Engineer: The target is the DUF5591 domain-containing protein from Methanomicrobia.

Target sequence: MSRIIPEEERSAEPLDTENIIYHPDMIRANEWIVTEYEIPVRKICIFVPCSKKKPYHESPSHRQFDKVIFSMLEQDDVHIVTFGTCGVTPRELDTEYPFMNYSFMMGKCNVTKIKSDFLKIETKRLSEYLLRTKDNYEYRIAYCIGDFREAMTRATQETGIDVKIVPDEETIQKNIQPNKKFVFSSLSCPDYLKDFRNAIRKGIKKTGLPQKEKMKIDSEGDTNDTEWYEF

Starting minibinder: MSRERRRLRREIRRLARRGLRDGSDDFQRFARAVLRLIEDNPDAEFTIDEVEDQMSDADFEFFIDEMRAEATPRQRRLLERALR

Folding the sequences together gives this model.
């Protein structure tokens, strides 16, 4: 049985259009998370962007994030929270309606008003989540770029709640190569992943969690380029 | 429908090859992965959804923004129809 929205109460509105940010069940589910859901208490919270492939924890991008996270943290030390088109959704809810069921992702939207509304709505949702969870986490990290980074930046400014946002702006700027087109780098970029690992190490130190042993040097060559995305 | 998929696949391949030639080091790695995805999925199976499934929404925004910026008007029309 669904724990957020019973089947008989679900909207008939489609889950696959650019109007997803206005969908009544998305609004209701996000409100339920910050008002009704008993949000876990963990030392470290890590915010990552949502994905189209569902459930999130099986998506190629989230598997990449998880590889980094769980090389350094145990399950009980961290709360992974997805954000973006879904609003702000704890990872453990990724099989729940509507988070399992929607398919339009705001990253592909080309309607200027809807993109502007998305930034405002997502900033508000992030701000509400940060305030609701003020006492749930000792350290917060967000791994994001683009509009998702902008929304998180605005939310931290509005609430005064610190979130370590990576990749660092300096790292983004260093990856800009003059004389090149296509200059923007993805979250699979090695330098961005390095910033992500460094943010997690800082979180471990600041929260008093035990450090795992030094990472072994991986087998050379075969994992770096072809495992960026599990195509 | 099938004709439109073949056109989209061809134009995405052309854009990815331009990214491989002219892009930053990190974008070249990404473009190489997109070209491998296209090679591993025959024309009838490739869609823009296949690319979207491989990445987070934030990376897809970046990918599509780069494709939009570099597309010809014809490529842009094909891309936008595929994204609806």

All structures and binding outcomes here are predictions, with no experiment behind them.

What does the binder loop mutation S56→V do?

Analyst: Predicted affinity decreases sharply. Binder S56 lightly touches target P49, C50, S51, S61, F65 and L187, whereas the valine variant has no reliable placement. A branched, nonpolar side chain may fit poorly there.

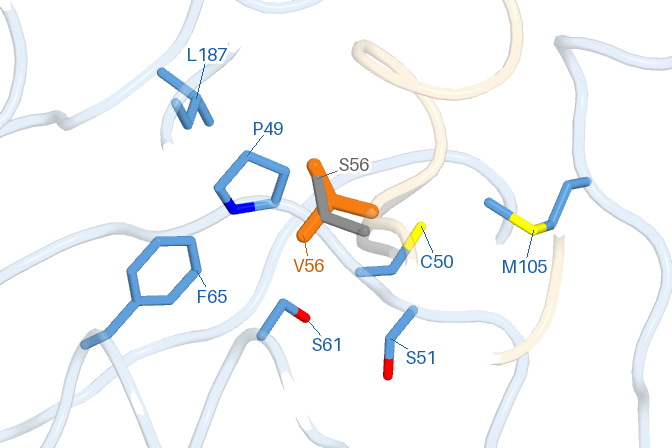
Binder S56→V, with the old side chain gray, the new one orange, and target residues including P49, C50 and S51 blue. The close-ups each come from a single predicted structure, whose polar contacts are dashed; the text counts only contacts that most of the models share.

Engineer: Back on the starting design, what about D26→E in helix 2 with E52→D in helix 3?

Analyst: The modelled interaction gets much weaker. Binder D26 rests against target S185 and C189, and binder E52 forms salt bridges with target K52 and K108. The variant keeps both charges yet cannot be placed confidently, suggesting that side-chain length matters at one or both positions.

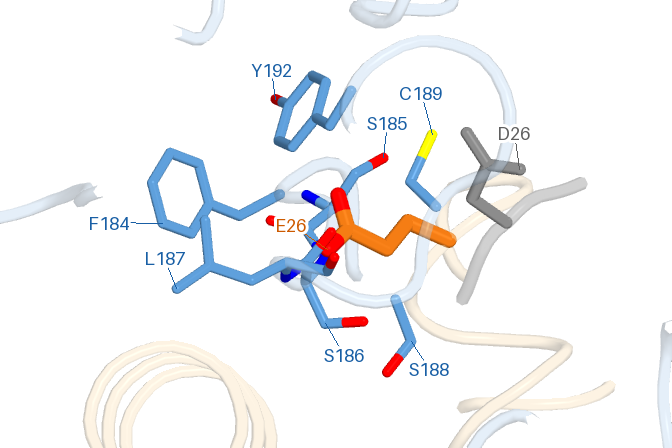
Binder D26→E near target S185 and C189, with the variant overlaid on the earlier pose.

Engineer: How does R18→L in helix 1 fare with I64→V in helix 4?

Analyst: This variant is predicted to bind far more tightly and becomes the incumbent, the design to beat. Binder R18 lay against target F182, while L18 has no steady partner, nor does either residue at binder position 64. Binder D53 gains contact with target K53, but binder F27 and E61 lose target F182 and D147, respectively. These contacts don't explain the gain, and neither mutation can be credited alone.

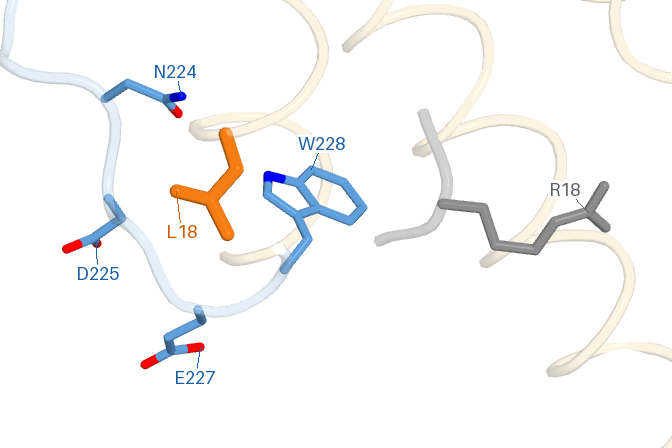
Binder R18→L near target N224, D225, E227 and W228, with the old binder overlaid on the new pose.

Engineer: Keeping both, what happens with the loop mutation R21→D?

Analyst: It is predicted to be very damaging. Binder R21 forms a salt bridge with target D222, whereas aspartate only grazes target S188. The binder shifts, and its D25 loses a salt bridge to target K180. Reversing the charge beside an acidic partner is a plausible cause.

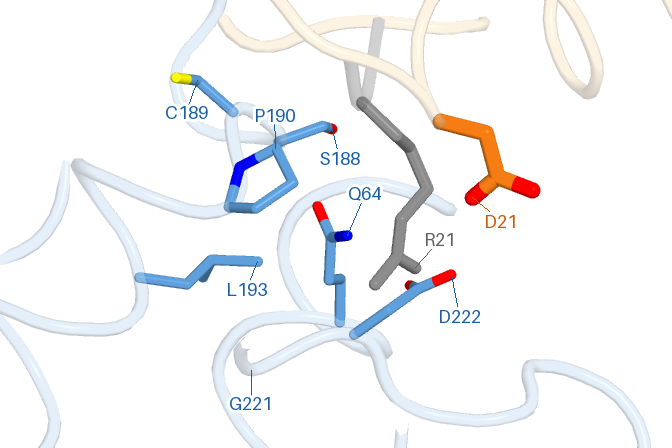
Binder R21→D with target residues including S188 and D222.

Engineer: And R68→S in helix 4?

Analyst: Predicted binding is far weaker. Binder R68 only brushes target N110 in the incumbent, yet serine leaves no dependable docking arrangement. So slight a contact doesn't account for the loss.

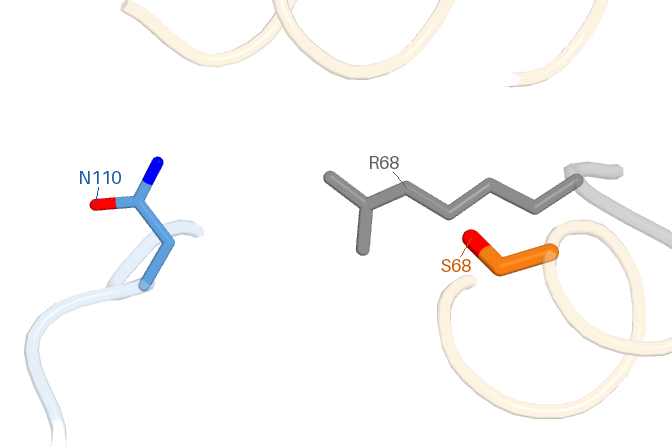
Binder R68→S beside target N110.

Engineer: What about F62→I in the same helix?

Analyst: Predicted affinity increases, making this the incumbent. Both side chains sit against target I145, G146 and F184, but the binder repositions. Its L18 now meets target K181 and F182, and its D22 gains a backbone hydrogen bond with target K181, while its D25 loses target K180. Isoleucine may fit this hydrophobic patch better than the bulkier ring.

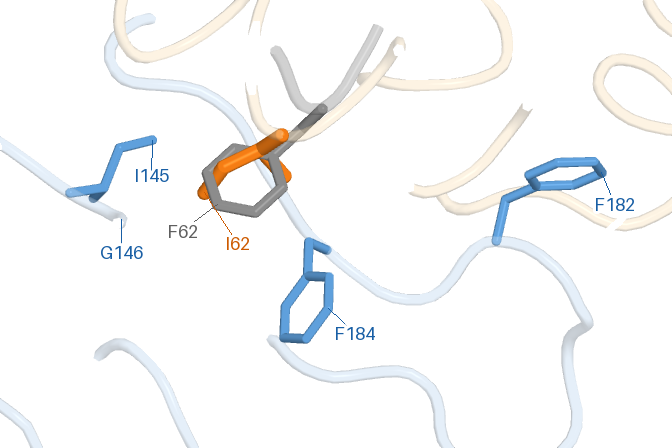
Binder F62→I with target I145, G146, F182 and F184.

Engineer: With I62 carried forward, how does D49→Y in helix 3 do?

Analyst: The modelled interaction weakens greatly. Binder D49 forms a salt bridge with target K52, while tyrosine merely lies against that lysine. The binder moves, gaining contacts through its S24 and F27 but losing those between its L18 and target K181 and F182. Aromatic packing seems a poor substitute for the charge pair.

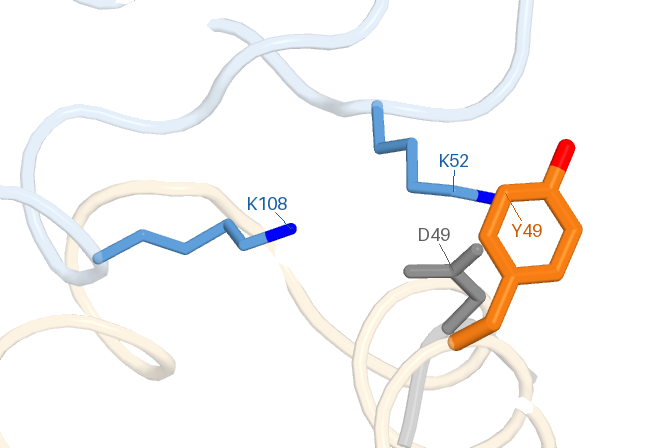
Binder D49→Y with target K52 and K108.

Engineer: What comes of R36→A in helix 2 plus the loop mutation M55→Q?

Analyst: Together they are predicted to be severely damaging. Binder R36 has no stable target contact, binder M55 leans on target W228, and the variant's placement is uncertain. Glutamine may spoil a hydrophobic contact, or losing arginine may affect the binder itself; the effects aren't separated.

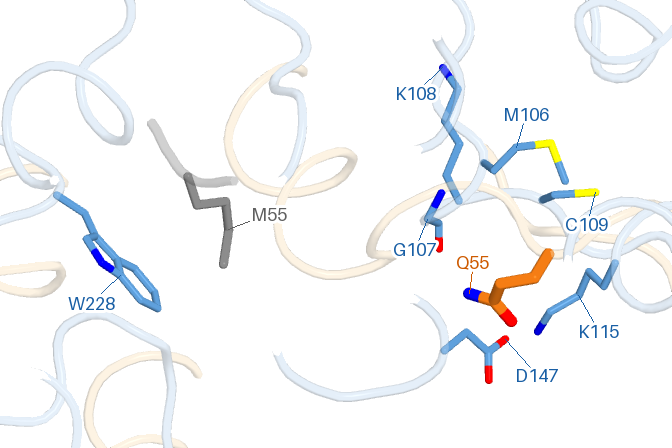
Binder M55→Q near target residues including K108 and W228, with the variant overlaid on the earlier pose.

Engineer: And R29→N in helix 2 with D57→Y in helix 4?

Analyst: Predicted affinity falls steeply, and no convincing complex emerges. Binder R29 only skims target S188, T226 and W228. Binder D57, however, nestles against target C50, M105 and F148, hydrogen bonding to target T85 and the backbone of C50, M106 and G107. A small carboxylate suits backbone amides, and tyrosine probably cannot reproduce that network, though R29→N may contribute.

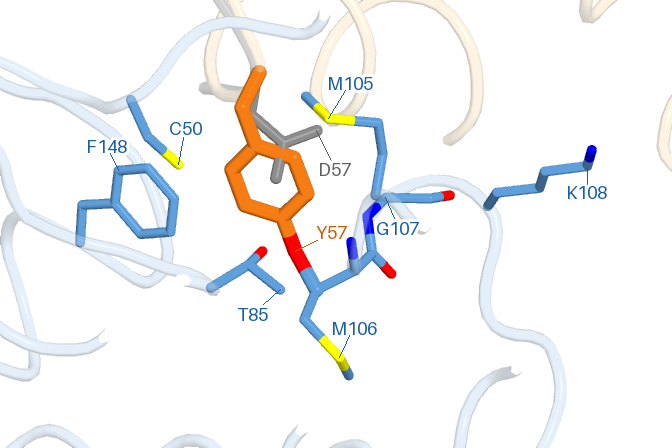
Binder D57→Y with target residues including C50, T85, M106 and G107.

Engineer: What if the binder takes L18→S and V64→L?

Analyst: The pair is predicted to be tolerated, with little change, so the incumbent stays. Serine gives up binder L18's contacts with target K181 and F182. Binder V64 scarcely reaches target G107, whereas leucine presses against target K108. The pose shifts, and new contacts from binder L20 and F27 to target S186 may help offset the losses.

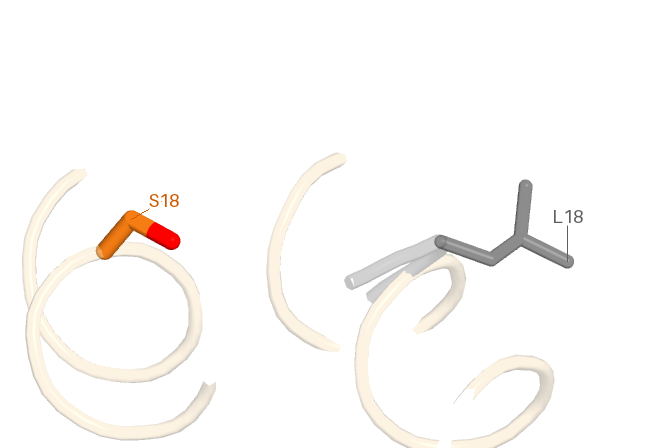
Binder L18→S, with the old binder overlaid on the new pose and no target residue close enough to draw.

Engineer: How about E52→I in helix 3 with E70→Y in helix 4?

Analyst: That variant is predicted to bind much more weakly. In the incumbent, binder E52 forms a salt bridge with target K108, and binder E70 with target K181. With both replaced, the binder has no trustworthy pose. Removing acids that face lysines is a likely cause, though neither mutation is isolated.

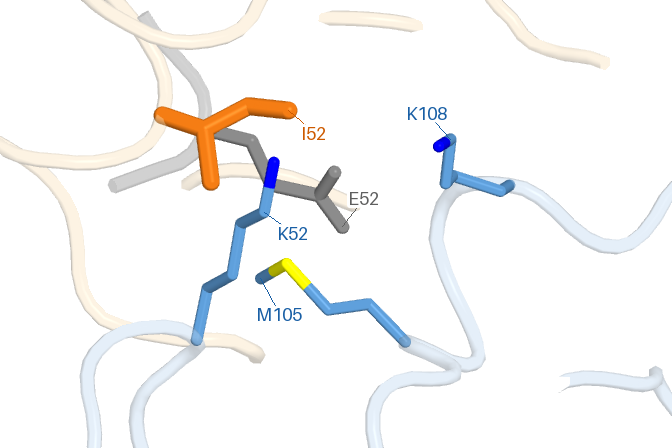
Binder E52→I with target K52, M105 and K108.

Engineer: What does I62→V do?

Analyst: The modelled interaction gets weaker, so isoleucine stays. Valine still meets target I145 and F184 but no longer reaches G146. Since isoleucine also outranks phenylalanine, this patch appears to prefer a hydrophobic side chain of intermediate size.

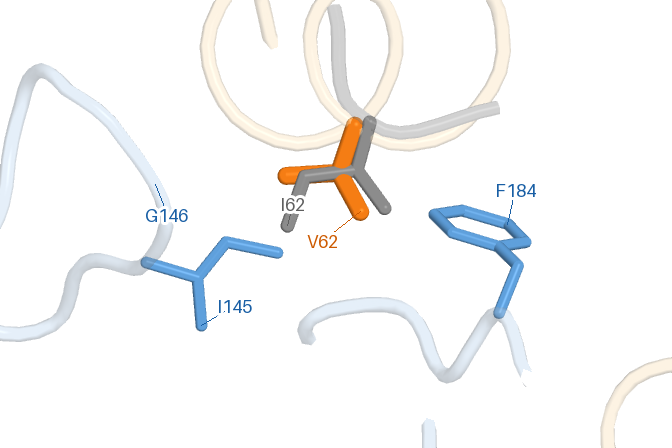
Binder I62→V with target I145, G146 and F184.

Engineer: And L83→E in helix 5?

Analyst: Expected affinity decreases greatly. Binder L83 hydrogen bonds through its backbone to target K108, and the glutamate variant cannot be docked with confidence. Glutamate could make the same backbone bond, so that contact leaves the result unexplained.

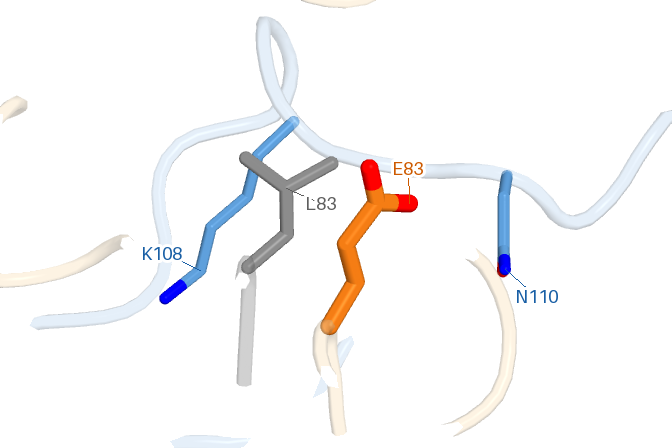
Binder L83→E near target K108 and N110, with the variant overlaid on the earlier pose.

Engineer: What about the loop mutation D22→G?

Analyst: It is predicted to be advantageous and joins the incumbent. Binder D22 lies against target K180 and K181, with backbone hydrogen bonds to K181 and F182. Glycine instead lightly touches target S185, C189 and P190. In the shifted pose, binder L18 leaves target K181 and F182, while the backbone of binder L20 bonds to target S186 and C189. Glycine's flexibility may permit this arrangement.

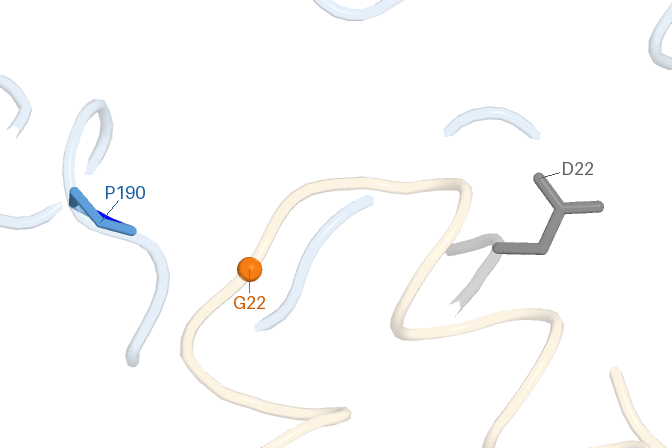
Binder D22→G near target P190, with the old binder overlaid on the new pose.

Engineer: On that background, how does D25→S in helix 2 fare?

Analyst: Predicted affinity is about the same, and the incumbent stands. Binder D25 hydrogen bonds to target Q177 and forms a salt bridge with target K180; serine hardly touches Q177. Binder R21 also loses target Y229. These contacts apparently add little overall.

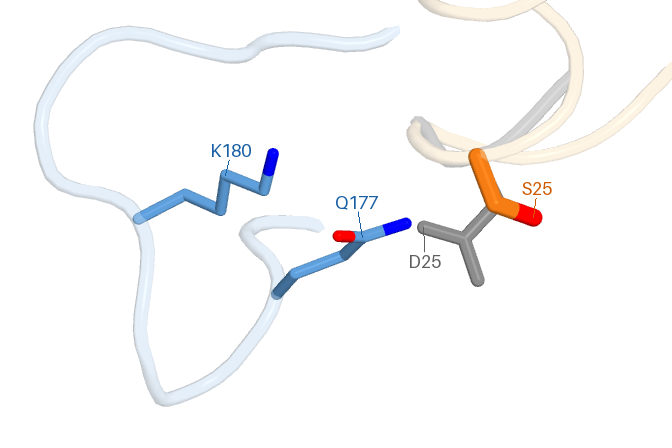
Binder D25→S with target Q177 and K180.

Engineer: Which design ranks highest overall?

Analyst: The one carrying R18→L, D22→G, F62→I and I64→V. It is predicted to bind far more tightly than the start, with a confidently modelled interface.

Its sequence: MSRERRRLRREIRRLARLGLRGGSDDFQRFARAVLRLIEDNPDAEFTIDEVEDQMSDADFEIFVDEMRAEATPRQRRLLERALR

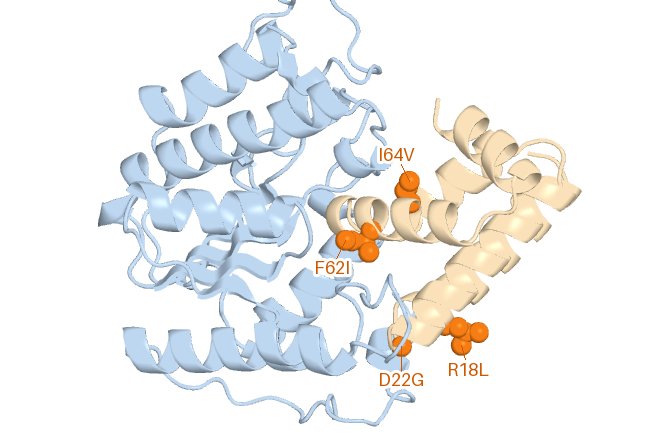
The whole final complex, with the target pale blue, the binder pale orange and side chains that differ from the start as orange spheres.

Engineer: What does this target want from a binder?

Analyst: The predictions favor an interface centred on helix 4. There, binder D57 hydrogen bonds to target T85 and nearby backbone, binder A58 fits against target P49 and F148, and binder D59 bonds to the backbone of target L187. At binder position 62, facing target I145 and F184, isoleucine is preferred to phenylalanine or valine.

They also favor acidic helix 3 residues near target K52 and K108, namely binder D49 and probably E52, though the latter only changes alongside other mutations. In the binder's first loop, they favor arginine at 21 and glycine at 22, with the adjacent L20 backbone engaging target S186 and C189. Binder position 25 accepts serine, and positions 18 and 64 tolerate a joint change.

The predictions argue against valine at binder position 56, serine at 68, tyrosine at 49, and the acids tried at 21 and 83. Paired mutations also caution against bulk at binder position 57, a polar residue at 55 and a longer acid at 26. Even a lightly contacting residue, such as binder S56 or R68, can be costly to replace.